The site on flavodoxin, here from Pseudomonadota, poses a problem of mixed chemistry. Its loops are rich in carboxylates, which are costly to strip of water, while the neighboring helices offer nonpolar side chains interspersed with more acid. A binder has to accommodate both kinds of surface.

Target sequence: MGKIGIFFGTDTGRTRLVAKQIAKKLGDAAATPVNIGRTTLADFLAHDCLIVGSPTLGDGELPGESTGLTQPSWEEFLPQLAGTDLSGKTIAIFGLGDQKKYPDEFVDAIGILHDAFVAGGARVVGRWPTAGYEFNVSQAVDGDDFLGLAIDQHHQAMLSESRIDAWLEQIKPELLP

The starting design is a helical minibinder of 63 residues: MISGIFFILLKRLMGKLEKFEVIYEKYIKDGGDPADLARLEQTLDQIDSIIKQMREELEEAKQ

Co-folded model of the target and the binder:
Amino acid sequence: MGKIGIFFGTDTGRTRLVAKQIAKKLGDAAATPVNIGRTTLADFLAHDCLIVGSPTLGDGELPGESTGLTQPSWEEFLPQLAGTDLSGKTIAIFGLGDQKKYPDEFVDAIGILHDAFVAGGARVVGRWPTAGYEFNVSQAVDGDDFLGLAIDQHHQAMLSESRIDAWLEQIKPELLP
Amino acid sequence: MISGIFFILLKRLMGKLEKFEVIYEKYIKDGGDPADLARLEQTLDQIDSIIKQMREELEEAKQ
């Protein structure tokens, strides 16, 4: 595949909207965003470069059956990566969270996805500063950075587009060499 | 065979342990704030729930 694969898990549709924004901003360089619960491992693996997105639900959980979804999502997909070779892939991660309502689990899904992809041998890119956010604890933090783009559509929605723009400019050289 | 969901449970457990550590350090620094004590108790409840699920996965793997 020559196009950047875009895969997302979602609960209320907000993550899907962000994925569509990203695809639109990337134009012909990106494939149409796909719900991770409606695709196959083979389709995911067909891309050399990927952008993935997820909300954080419940007590720091991935979307899926245990968080009340009626369709599979990241919770059901991620186990399929166990034992799968992801070497040669470059992956950037974005995550939606609510830093005020869930300050102790803010965008934890970014960290869970990051660790799964790295365990498979992928290169994860697109770190984003924690400066400008107000939260207590996140699995997505390494030093002064999130391991992906943190998006808060509840309390910082007006910043999301400029954050997405800056993040995409940062990761384009990694995803479009 | 242990299912792939065990990886997710393990990562969640690690996250809750980090959360517990952060809250504990704040609790000590602030001289025993009751709100932080309540957060520690809540975090232990979350840890207990994750461990329970992990044990269920191990029992499934024995079958």
């Amino acid at each position: 595949m020559g196009k950047i694969g875009i895969f997302f898990g979602t609960d209320t549709g907000r993550t899907r909207l962000v994925a569509k924004q990203i695809a639109k901003k990337l134009g012909d360089a990106a494939a149409t965003p796909v719900n991770i619960g409606r695709t196959t491992l083979a389709d995911f693996l067909a891309h050399d470069c990927l952008i993935v997105g997820s909300p954080t639900l419940g007590d720091g959980e991935l979307p899926g059956e245990s968080t009340g979804l009626t369709q599979p999502s990241w919770e059901e997909f991620l186990p399929q990566l166990a034992g799968t070779d992801l070497s040669g892939k470059t992956i950037a991660i974005f995550g939606l969270g609510d830093q005020k309502k869930y300050p102790d689990e803010f965008v934890d899904a970014i960290g869970i996805l990051h660790d799964a992809f790295v365990a498979g041998g992928a290169r994860v890119v697109g770190r984003w500063p924690t400066a400008g956010y107000e939260f207590n604890v996140s699995q997505a933090v390494d030093g002064d950075d999130f391991l992906g783009l943190a998006i808060d559509q509840h309390h910082q929605a007006m910043l999301s587009e400029s954050r997405i723009d800056a993040w995409l400019e940062q990761i384009k050289p990694e995803l479009l060499p | 065979m242990i299912s792939g969901i065990f990886f997710i449970l393990l990562k969640r457990l690690m996250g809750k342990l980090e959360k517990f550590e952060v809250i504990y350090e704040k609790y000590i620094k602030d001289g025993g704030d009751p709100a932080d004590l309540a957060r520690l108790e809540q975090t232990l409840d979350q840890i207990d729930s994750i461990i329970k699920q992990m044990r269920e996965e191990l029992e499934e793997a024995k079958q």

All structures and binding outcomes here are computed predictions, not experimental measurements. Each variant is made from the baseline, the best design so far, and compared with it. Mutations are always in the binder.

## I5N and F7Y

In the binder's first helix, I5 grazes target E75 and P79, while F7 rests against target D115 and A116. The predicted effect of mutating both is unfavorable. No reliable pose emerges. Greater polarity may weaken nonpolar contact, but neither mutation can be blamed alone.

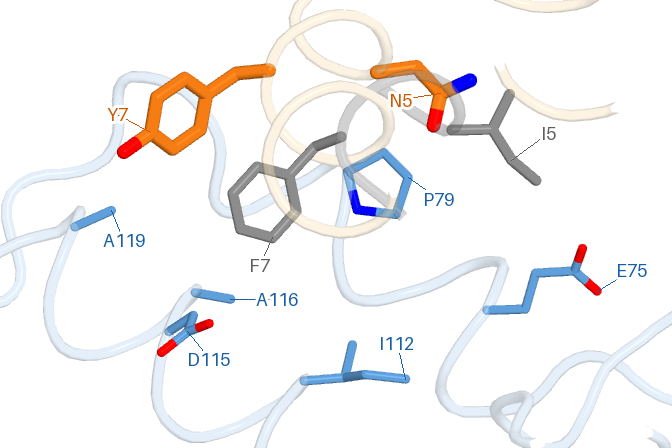
I5N and F7Y are shown with old side chains gray, new ones orange, and target residues, including P79, D115 and A116, blue. Only one of the repeated predictions is pictured each time, with dashes for its possible hydrogen bonds; the description keeps to bonds found in a majority of the models.

## F7A

Alanine removes the ring that lies against target D115 and A116. The swap is expected to leave a much weaker binder. The variant has no dependable pose, plausibly because a methyl group buries far less surface than a phenyl ring.

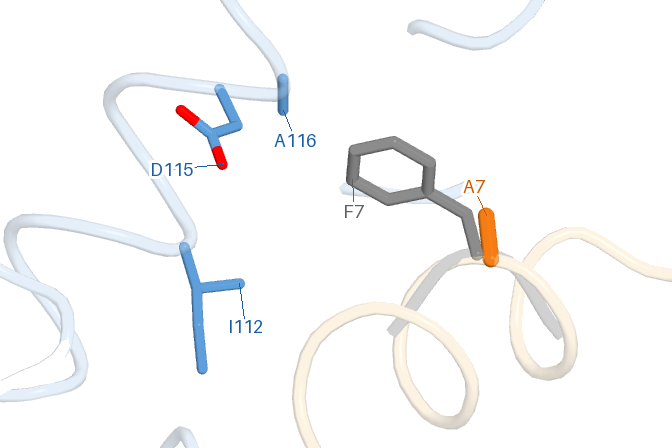
F7A is laid onto the earlier pose beside target I112, D115 and A116.

## V22L

Further along the first helix, V22 meets target V137. With leucine here, predicted affinity is lower, and the starting design remains the baseline. The bound arrangement is uncertain, though the longer side chain may fit poorly.

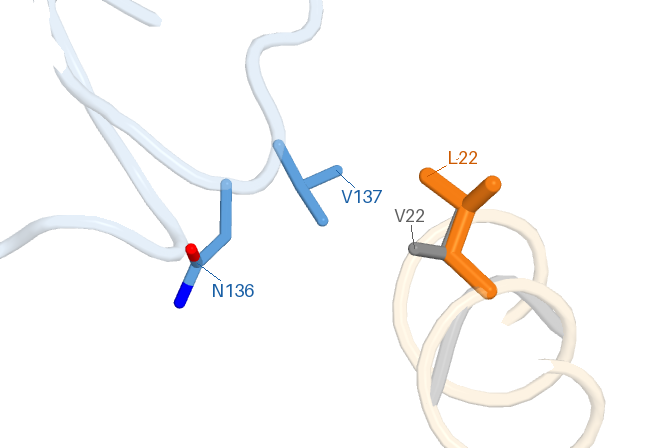
V22L is overlaid on the earlier pose near target N136 and V137.

## I5Y and G15Y

Tyrosines replace I5, at the fringe of target E75 and P79, and G15, which only brushes target Q139. The modelled effect on affinity is beneficial, and both mutations enter the baseline.

Y5 lies against target P79. Y15 covers target S138 and Q139 and hydrogen-bonds to their backbone. The pose also shifts: binder F7 leaves target D115 and A116, binder I8 trades target P79 for A116, binder R12 reaches target I112, and binder K19 bonds to the backbone of target D104. Added buried surface and hydrogen bonding probably help, but the credit cannot be divided between the mutations.

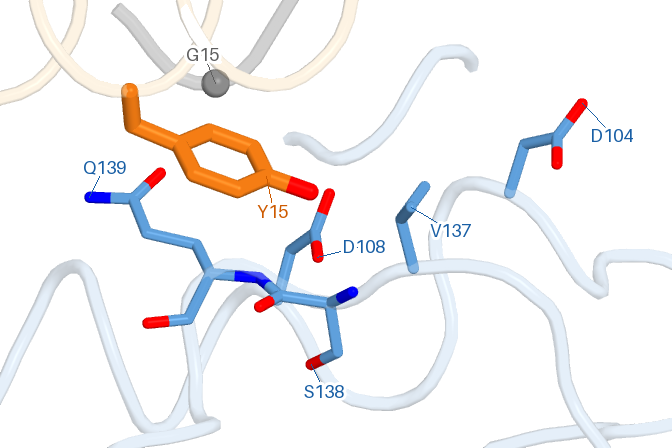
G15Y appears with target D108, V137, S138 and Q139.

## K19R

Binder K19, in the first helix, touches target D104 and V137, bonds to the D104 backbone and forms a salt bridge with target E105. The prediction for arginine is strongly unfavorable. R19 keeps the packing but loses both polar interactions, suggesting that the placement of the charge matters as well as its sign.

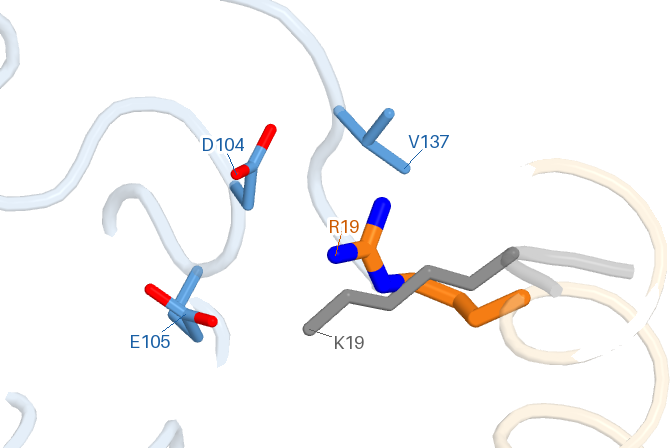
K19R is shown with target D104, E105 and V137.

## Y5A and K19Y

This variant removes the ring on target P79 and replaces the lysine paired with target E105. It is predicted to bind far more weakly. No convincing pose is found, and either loss could be responsible.

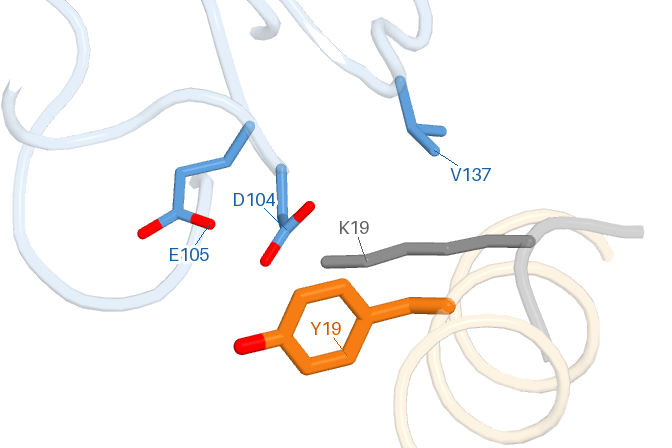
K19Y appears beside target D104, E105 and V137.

## K11H

K11, in the first helix, lies along target D115. With histidine, computed affinity falls below the baseline. H11 scarcely reaches the aspartate, and a shorter, mostly neutral side chain is probably a poorer partner for it.

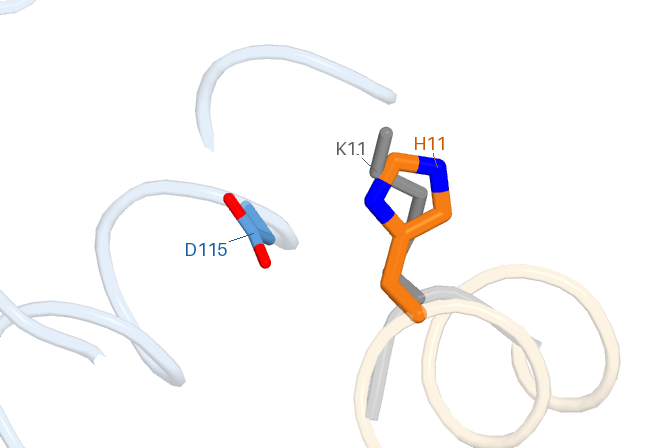
K11H is drawn with target D115.

## Y15N

Asparagine replaces the tyrosine that packs and hydrogen-bonds against target S138 and Q139. The expected effect on affinity is severely detrimental. The model cannot place this variant with confidence. Asparagine can also form hydrogen bonds, so the ring's reach and surface seem to be what is missing.

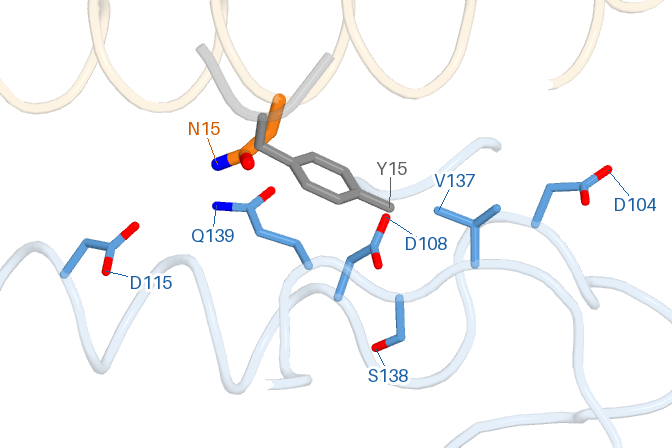
Y15N is shown near target D108, S138 and Q139.

## Y5V and R12H

Y5 sits on target P79, while R12, in the same helix, bonds to the backbone of target G60, pairs with E61 and touches I112. The predicted effect of replacing both is highly unfavorable. There is no trustworthy pose. Both side chains shorten and one largely loses its charge, but these costs cannot be separated.

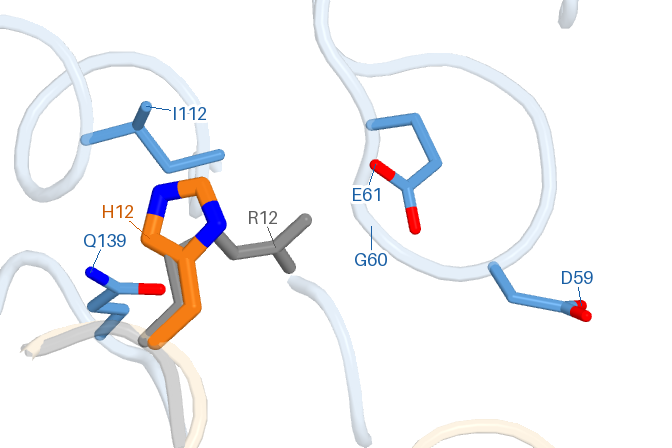
R12H is laid onto the earlier pose near target G60, E61 and I112.

## Y5E

Here the tyrosine on target P79 alone changes, to glutamate. The swap is expected to weaken binding greatly. E5 finds no lasting partner, and the pose shifts. Binder I8 and Y15 make new contacts, but binder F7 and I8 leave target A119 and A116, and binder R12 loses its salt bridge with target E61. A carboxylate is probably ill suited to covering proline on an acidic surface.

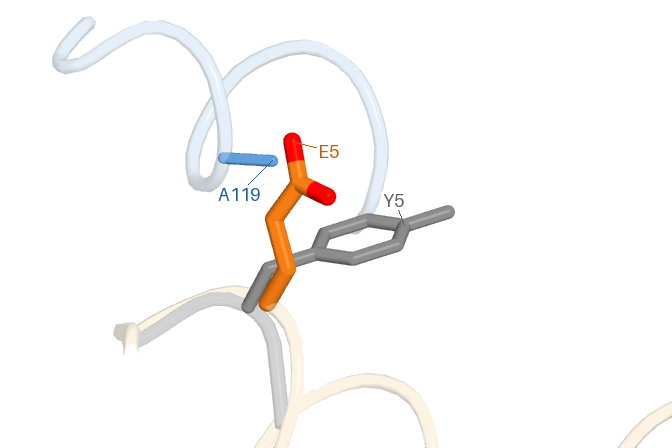
Y5E is shown with target A119, the old binder laid onto the new pose.

## K16T and K19E

In the first helix, K16 bonds to the backbone of target D59, and K19 engages target D104 and E105. With both replaced, predicted affinity is far lower. No pose is well supported. Repulsion between the new glutamate and the acidic loop is plausible, though K16T may also contribute.

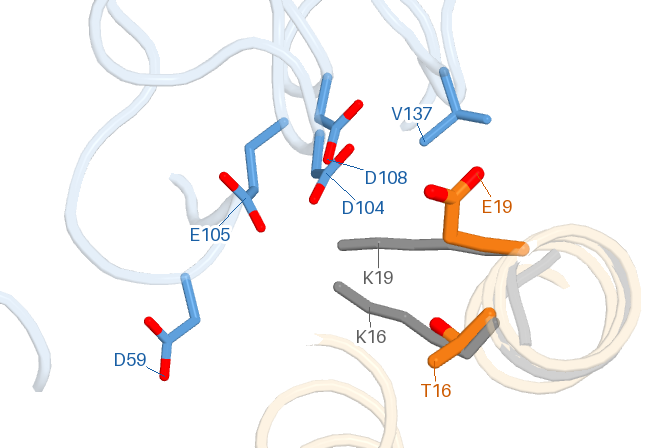
K16T and K19E are overlaid on the earlier pose beside target D59, D104 and E105.

## K11R and K19Y

These mutations replace the lysines beside target D115 and E105, respectively. The computed effect on affinity is sharply detrimental, and the pose is unresolved. Suspicion falls on K19Y, since every variant lacking K19 fares badly, but K11R is not tested alone.

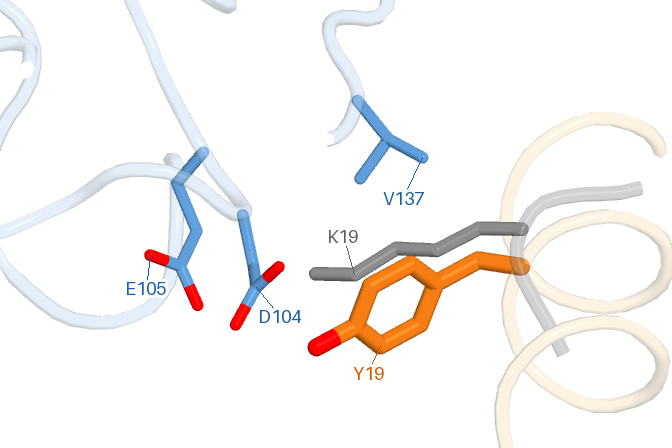
K19Y is drawn against target D104, E105 and V137.

## K26R

K26, late in the first helix, has no consistent contact with the target. The predicted effect of arginine on binding is favorable, and it joins the two tyrosines in the baseline.

R26 forms a salt bridge with target D104, probably helped by the reach and breadth of its guanidinium group. Binder Y5 also gains target A82, and binder Y15 packs and hydrogen-bonds against target D108. The backbone bonds from Y15 to target S138 and from binder K19 to target D104 are lost.

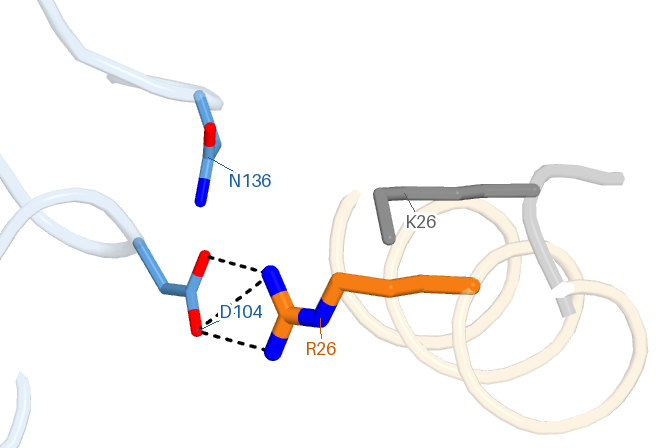
K26R appears with target D104 and N136.

## R39F

From the second helix, R39 forms salt bridges with target D59, D104 and E105. Swapping in phenylalanine is expected to leave a weaker binder. F39 merely skims target D104, and the likely cost is the loss of a countercharge among these acids.

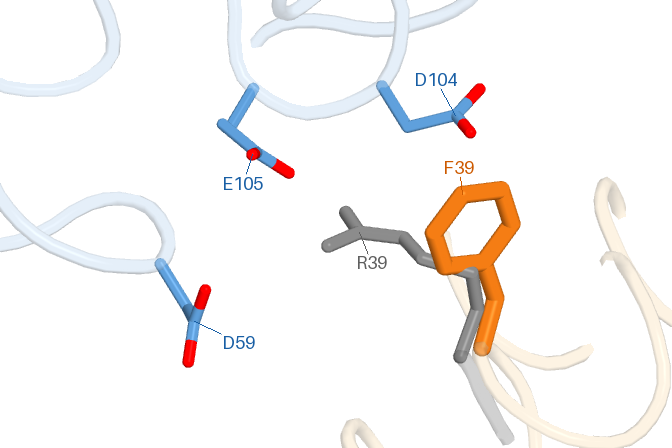
R39F is shown with target D59, D104 and E105.

## Q46L

Q46, also in the second helix, hydrogen-bonds to target E61 and the backbone of target D59. With leucine, modelled affinity is lower. L46 rests against D59, but that contact apparently does not repay the lost hydrogen bonds.

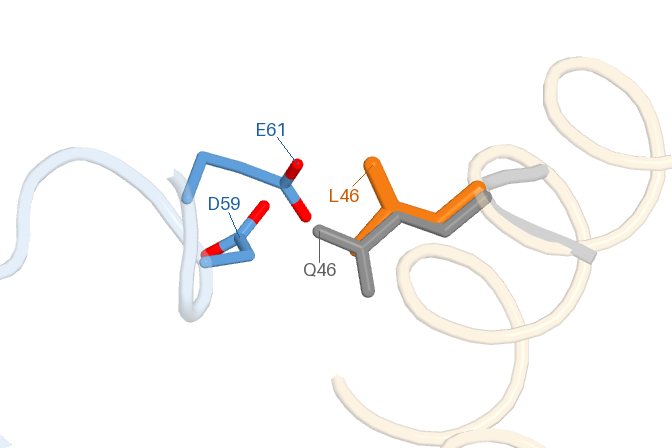
Q46L appears beside target D59 and E61.

## G4I and Y5M

Near the start of the first helix, G4 grazes target A82, and Y5 covers target P79 and A82. Little or no effect on affinity is expected from this pair, and the baseline stands. I4 brushes target G83 and A119, M5 retains target P79, and binder I8 loses target L78. Methionine may be an adequate cover for proline, although the mutations could offset each other.

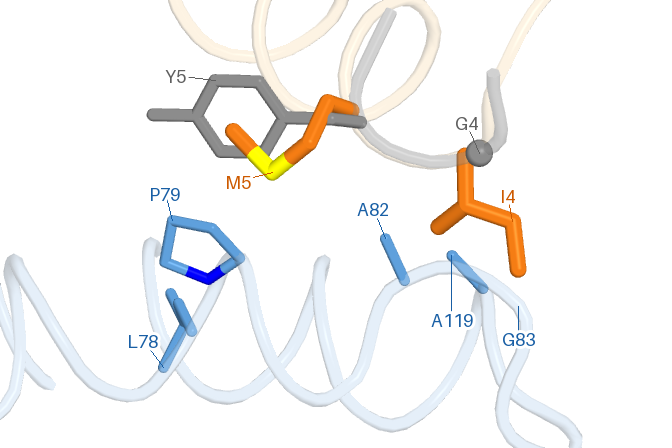
G4I and Y5M are shown with target L78, P79, A82, G83 and A119.

## The resulting design

The best design carries I5Y, G15Y and K26R. It has a confidently modelled interface and is predicted to bind far better than the start.

Final sequence: MISGYFFILLKRLMYKLEKFEVIYERYIKDGGDPADLARLEQTLDQIDSIIKQMREELEEAKQ

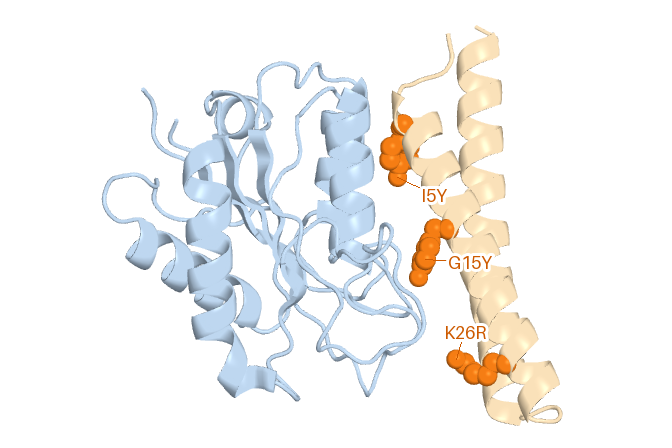
The final complex shows the target in pale blue and the binder in pale orange, with side chains that differ from the start as orange spheres.

The predictions favor a binder that meets the target's acidic loops with well-placed cations and hydrogen-bond donors: lysine at 19, arginine at 26 and 39, and glutamine at 46. Binder R12 and K16 belong to this network, though neither is tested alone. Beside target D115, lysine at 11 is preferred to histidine.

For packing, they favor tyrosine at 15 against the target's V137 to Q139 loop, phenylalanine at 7, and a large uncharged side chain at 5 over target P79, with binder I8 touching the target helices nearby. They disfavor acid at 5 and probably 19, small replacements for the rings at 7 and 15, and nonpolar residues at 39 or 46. Even conservative exchanges, such as leucine for valine at 22 or arginine for lysine at 19, are predicted to weaken binding.